The target is a histidine kinase from Rhodobacterales, possibly a single domain of it: MIDWNQVDELRSDMGDAFGEVVEVFLQEVDDALLRLSQQEVGPDMAADLHFLKGAALNLGFSSFAALCAEGETLANDGRAEQINLARVLGSYRDSRDAFLSGLARRAA

The starting design is an 88-residue minibinder: SRRREEEREREIRAKFLAELVKGLERKVREAIREAEREGESVEERVERELREFGRRNAFVLRLVFESDEEAEAFLREVARRVLARYRQ

Folding the sequences together gives this model.
């Protein structure tokens, strides 16, 4: 679900700003998921799914990133109606919970 | 208010930039020392580190810089400065 090696490398690179990186990431993902839930089903969903995939990989949200990649492919292939947004949203929620819990344990 | 939100965003971006500089300088210095220990080309090792640092921090770089070209120029300039100090 979470690639903790990637998370640890990002934390090492960003030092005291890591908390703010996480804050901005969570806000950007929330905004993109809201846009996806409000827009018409179609190929235009690909842009937000592409953004979500890249951001998710950088923050170690590997399971969530994989679902975003699947959705991006479906949108680009003219099969956007097959995108399961409920599953994408659920994966984000589960990944976010695991991520925040894991950060709390690692901060000790 | 909108003005306070814009000020906070500028502060966060400035903090990200400052930490990117510090983190990259540290990683380039480490890359130089590792290349020396292993007898590897310093220039090749630093180039590899720049690519890896850029990949690991792509999300943050996108928030700070307006284009990939600007971000790459930043990474290379920081590395150039560290290499110049190393060679003195």
């Amino acid at each position: 679900m979470i690639d903790w090696n990637q998370v640890d490398e990002l934390r090492s690179d960003m030092g005291d700003a890591f908390g703010e990186v996480v804050e901005v990431f969570l806000q950007e993902v929330d905004d993109a998921l809201l846009r996806l839930s409000q827009q018409e089903v179609g190929p235009d969903m690909a842009a937000d799914l592409h953004f979500l995939k890249g951001a998710a990989l950088n923050l170690g949200f590997s399971s969530f990133a994989a679902l975003c990649a699947e959705g991006e492919t479906l949108a680009n292939d003219g099969r956007a109606e097959q995108i399961n947004l409920a599953r994408v949203l659920g994966s984000y929620r589960d990944s976010r919970d695991a991520f925040l819990s894991g950060l709390a344990r690692r901060a000790a | 208010s909108r003005r306070r939100e814009e000020e906070r965003e500028r502060e966060i971006r400035a903090k990200f930039l400052a930490e990117l500089v510090k983190g990259l300088e540290r990683k380039v210095r480490e890359a130089i020392r590792e290349a020396e220990r292993e007898g590897e080309s310093v220039e090749e090792r630093v180039e590899r580190e720049l690519r890896e640092f850029g990949r690991r921090n792509a999300f943050v770089l996108r928030l700070v810089f307006e284009s990939d070209e600007e971000a790459e120029a930043f990474l290379r300039e920081v590395a150039r400065r560290v290499l110049a100090r190393y060679r003195q």

The site is largely helical. Target residues M14, A17, V21, V24, F25 and F51 form a hydrophobic patch, bordered by acidic E9, D13, D16, E20 and E23 and polar N58. The binder meets it with its first two helices. All structures and outcomes here come from computed predictions of the interface, not from measurements.

## Candidate 1: G23N and R55A

Binder G23, in the first helix, grazes target D13, while binder R55, in the second, grazes target Q6 and N58. The predicted effect of G23N with R55A on binding is unfavorable.

The asparagine rests against target D13 and hydrogen-bonds to its backbone, but binder R26 loses its hydrogen bond to target S12, and binder K27 its salt bridge to target D13. The added side chain may displace these neighbors, though R55A could also contribute.

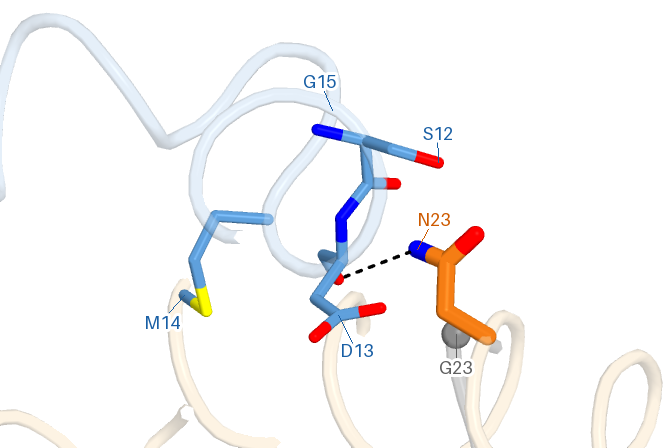
G23N beside target S12, D13 and M14, with the old residue in gray, the new in orange and the target in blue. Here and below, any dashes link polar atoms that lie close in one sampled model; the text follows the consensus of the predictions, so the two can differ.

## Candidate 2: F16L

Binder F16, in the first helix, lies across target M14, A17, E20, V21 and V24. With F16L, predicted binding drops.

Leucine only skims this surface. It is still hydrophobic, so what is missing is probably the breadth and reach of the ring.

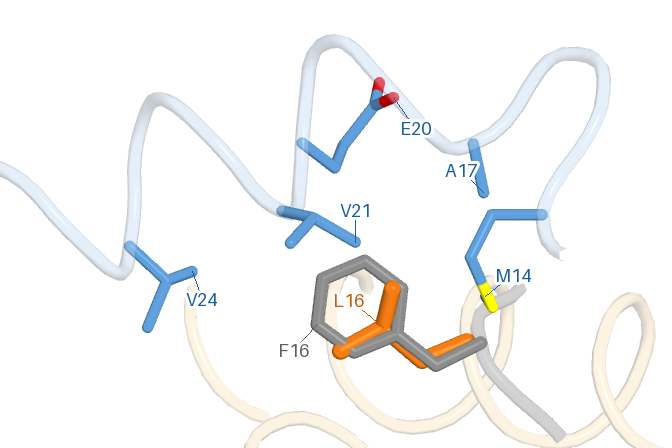
F16L beside target M14, A17, E20, V21 and V24.

## Candidate 3: N57F and F59E

In the binder's second helix, N57 hydrogen-bonds to target D13, and F59 nestles among target V21, V24, F25, F51, A55, N58 and L59. Together, N57F and F59E bring a large predicted loss of affinity.

The binder cannot be placed reliably, so its new contacts are unknown. Burying glutamate's charge among hydrophobic residues is a likely cost, but the two swaps cannot be separated.

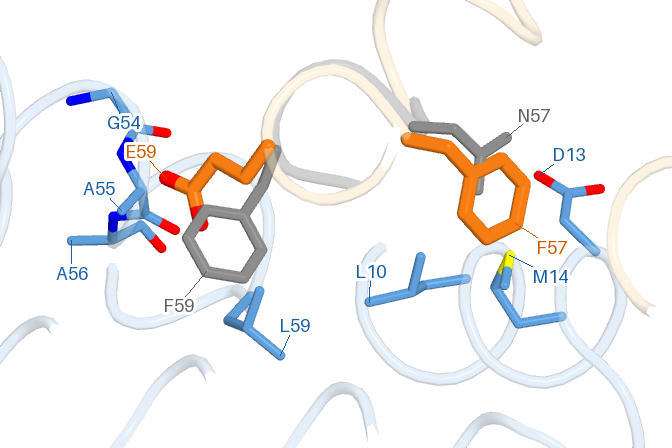
N57F and F59E, laid onto the earlier design's pose, near target D13, M14, A55 and L59.

## Candidate 4: F16V and R26K

Binder F16 covers the patch around target V21, and binder R26 hydrogen-bonds to the backbone of target S12. In this binder, F16V with R26K reduces modelled binding.

Valine makes only glancing contact with target M14, A17 and V21, lysine does not keep the hydrogen bond, and binder K27 loses its salt bridge. Both replacements may be too short, and new packing elsewhere, such as binder I12 on target V24, apparently does not compensate.

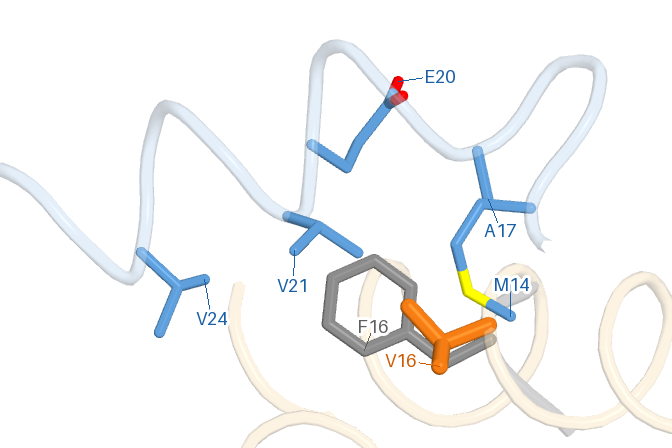
F16V beside target M14, A17, E20, V21 and V24.

## Candidate 5: L17K and A58G

Binder L17, in the first helix, has no consistent target contact, and binder A58 makes a backbone hydrogen bond to target N58. The binder bearing L17K and A58G is predicted to stick better than the starting design, and both swaps carry forward.

Glycine keeps the hydrogen bond and lysine stays off the target. Binder R8 loses its salt bridge to target E23, and binder K15 its hydrogen bond to target D16, so the contacts do not explain the gain.

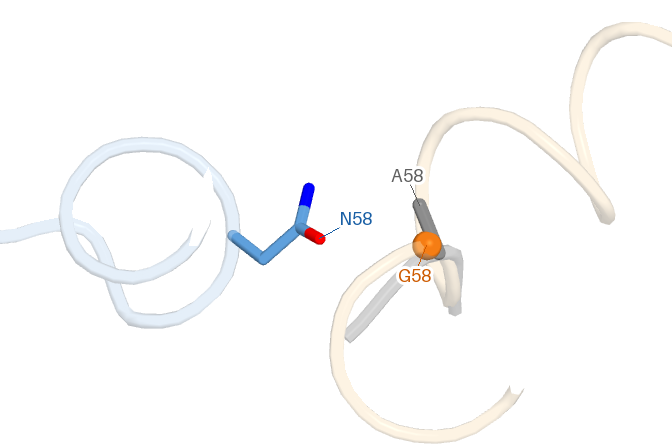
A58G beside target N58.

## Candidate 6: F16D and L63V

Binder F16 sits on the hydrophobic patch, and binder L63, in the second helix, leans on target V24. The computed effect of F16D with L63V on binding is strongly unfavorable.

No dependable arrangement of the complex emerges. Aspartate is the likelier culprit, since it removes the ring and brings negative charge near target E20, but L63V is not tested alone.

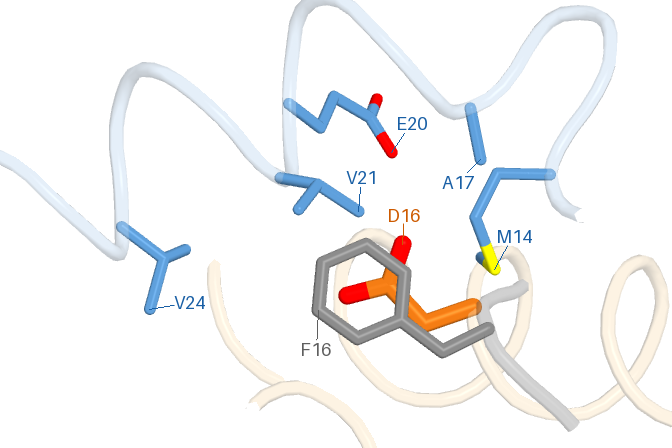
F16D beside target M14, A17, E20, V21 and V24.

## Candidate 7: F53L

Binder F53, in the second helix, rests against target D13. Given F53L, predicted binding falls sharply.

The binder's position becomes uncertain, which is more than that modest contact would explain. The ring may also brace the binder's own helices in a way leucine cannot.

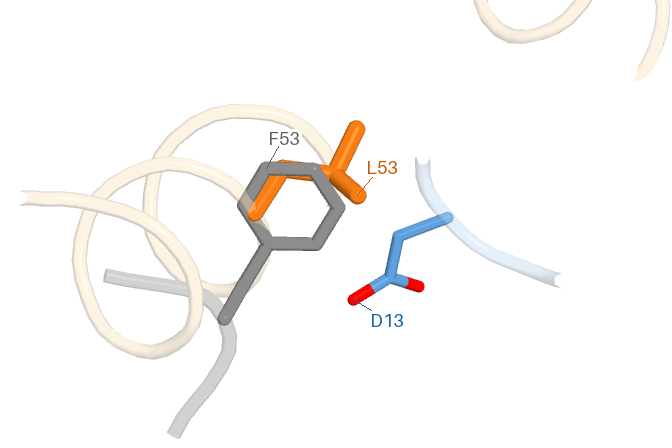
F53L beside target D13.

## Candidate 8: R26Q and V60K

Binder R26 reaches the backbone of target S12, while binder V60 presses on target M14 and V21. For R26Q with V60K, the prediction signals a large affinity loss.

There is no trustworthy complex to inspect. Lysine probably fits poorly where a small nonpolar side chain meets hydrophobic partners, and removing the arginine may add to the cost.

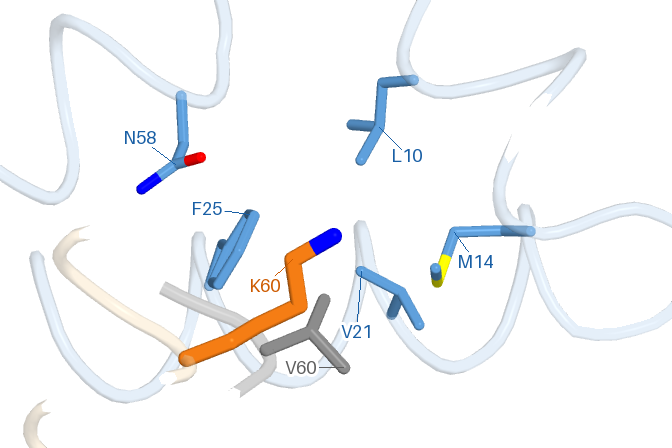
V60K among target L10, M14, V21, F25 and N58.

## Candidate 9: F59M

Binder F59 fills the space lined by target V21, V24, F25, F51, A55 and N58. On its own, F59M greatly reduces predicted binding.

Methionine keeps the backbone hydrogen bond to target N58 and picks up target G54, but lets go of target V21 and V24. A thin, flexible chain seems unable to span this pocket as the flat ring does.

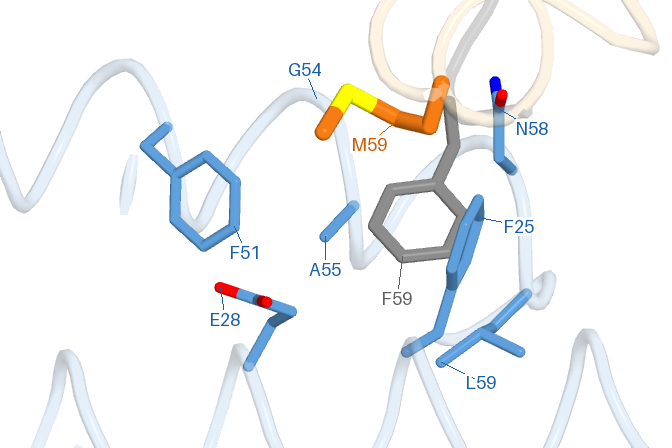
F59M among target F25, F51, G54, A55 and N58.

## Candidate 10: R2P and R81E

Binder R2, at the start of the first helix, and R81, in the third, make no lasting target contact. With R2P and R81E, the binder is expected to stick about as well as the best design so far, and the swaps are not kept.

Neither new residue engages the target, which probably explains why even a proline and a charge reversal matter so little.

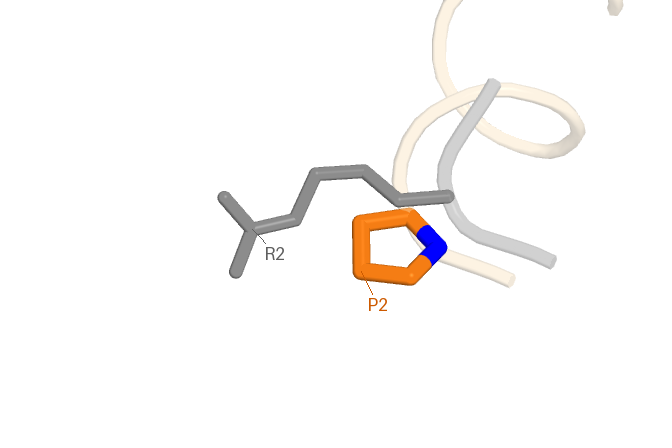
R2P, with no target residue close enough to draw.

## Candidate 11: N57T

Binder N57 both touches target D13 and hydrogen-bonds to it. The predicted effect of N57T on binding is favorable, and the swap joins the best design so far.

Threonine keeps the packing without the hydrogen bond. Its compact, partly nonpolar side chain may suit the edge of the hydrophobic patch. An interface hydrogen bond can be worth little, because both partners give up water to form it.

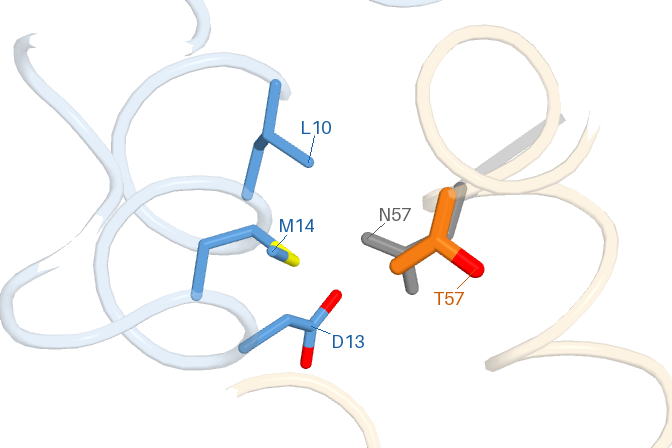
N57T beside target L10, D13 and M14.

## Candidate 12: E25Q

Binder E25 lies in the first helix without a regular partner on the target. Given E25Q, modelled binding stays about level, and the glutamate is retained.

Glutamine finds no partner either, suggesting that this charge matters little to the interface.

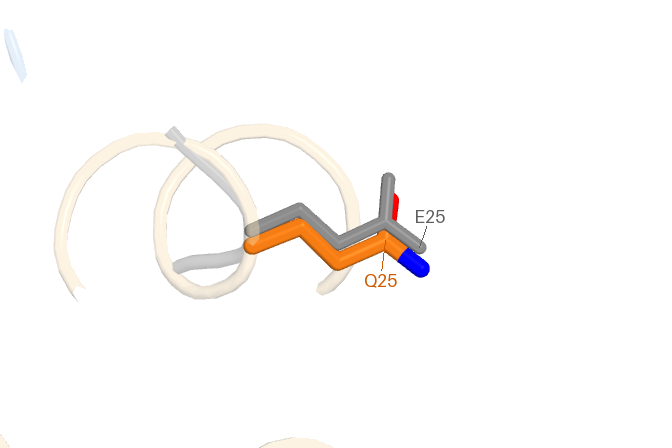
E25Q, with no target residue near enough to show.

## Candidate 13: E30R and L63T

Binder E30, in the first helix, has no stable target contact, while binder L63 leans on target V24. The prediction for E30R with L63T points to an affinity gain, and both swaps carry forward.

Threonine only brushes target V24, and arginine forms no steady contact. Elsewhere, binder K15 regains its hydrogen bond to the backbone of target D16, and binder F59 reaches target E28. A more positive binder may suit this acidic site, or the smaller threonine may let the helices settle; neither swap can be credited alone.

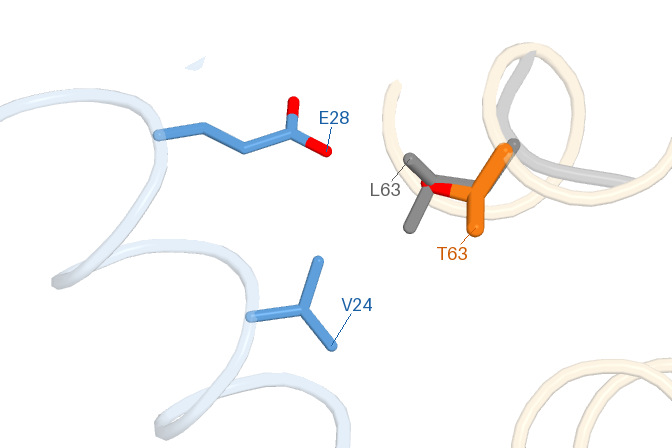
L63T beside target V24 and E28.

## Candidate 14: F16R and E19Y

Binder F16 now covers target A17, E20, V21 and V24. Binder E19 touches target M14 and A17, close to the like charge of target D16. Together, F16R and E19Y sharply reduce computed binding.

Arginine packs only against target V24, while tyrosine spreads over target M14, A17, E20 and V21. Contacts grow around target D13 and M14, but binder R8, I12 and K15 all lose interactions. The first helix may shift when its ring moves from position 16 to 19.

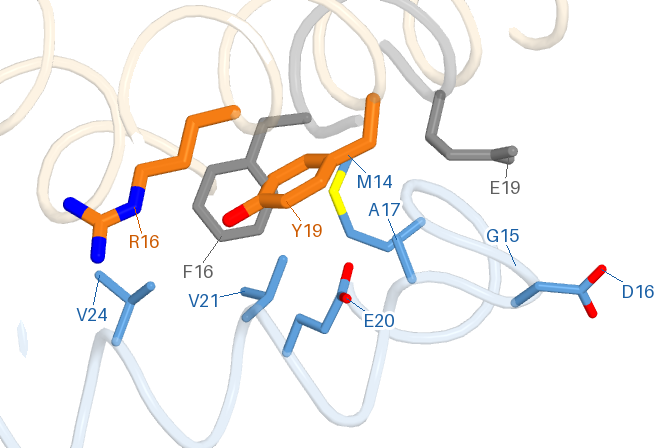
F16R and E19Y beside target M14, D16, A17, E20, V21 and V24.

## Candidate 15: F59V

Binder F59 spans its pocket from target V21 and V24 to F51 and A55. The binder bearing F59V is predicted to stick less well than the best design so far.

Valine packs only against target V24 and F25, and binder G58 loses its hydrogen bond to target N58. Valine likely leaves the pocket underfilled. A new salt bridge from binder R30 to target E9 may soften the loss.

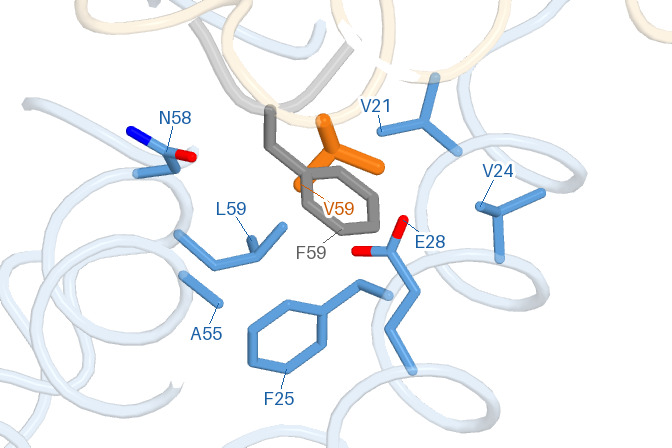
F59V among target V21, V24, F25, A55 and N58.

## Candidate 16: K15R and F59H

Binder K15 hydrogen-bonds to target D16 and forms a salt bridge with target E20, while binder F59 occupies the hydrophobic pocket. The predicted effect of K15R with F59H on binding is strongly unfavorable.

The complex is too uncertain to assign contacts. Histidine is aromatic but smaller and more polar than phenylalanine, so it probably suits the pocket poorly, though K15R may share the blame.

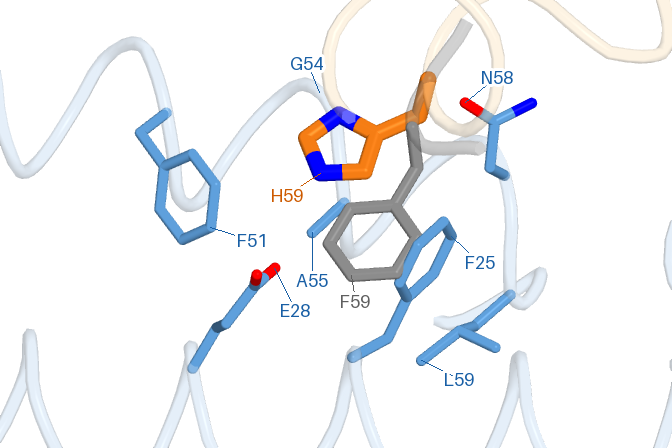
F59H among target F25, E28, F51, A55 and N58.

## What the target wants

The best design overall is candidate 13, which carries L17K, E30R, N57T, A58G and L63T and is predicted to bind far better than the start, with a confidently modelled interface: SRRREEEREREIRAKFKAELVKGLERKVRRAIREAEREGESVEERVERELREFGRRTGFVLRTVFESDEEAEAFLREVARRVLARYRQ

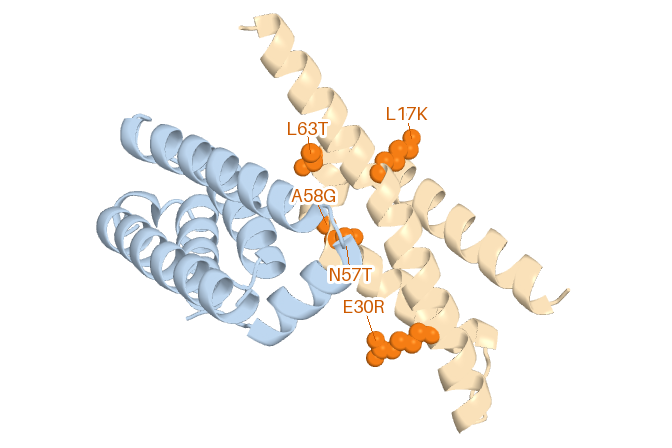
The final complex, with the target pale blue, the binder pale orange and the side chains that differ from the start as orange spheres.

The predictions favor phenylalanine at binder positions 16 and 59, covering the hydrophobic surface around target V21, V24, F25 and F51, and at position 53, beside target D13. Even hydrophobic substitutes lower predicted binding at each. Binder L20 and V60 add nonpolar cover over target M14, and threonine is preferred to asparagine at position 57.

Around this core, the favored design meets acids with positive side chains: binder R8 pairs with target E23, binder K15 with target E20, and binder K27 and R56 with target D13. Binder R26 hydrogen-bonds to target S12, and the backbone around binder G58 to target N58. None of these polar contacts is tested in isolation, and the gains from L17K with A58G, and from E30R with L63T, belong to the pairs.

The predictions argue against shrinking the three rings and, on the weaker evidence of paired swaps, against charged or polar residues at binder positions 16, 59 and 60. They favor keeping the hydrophobic core intact and making changes around its edge.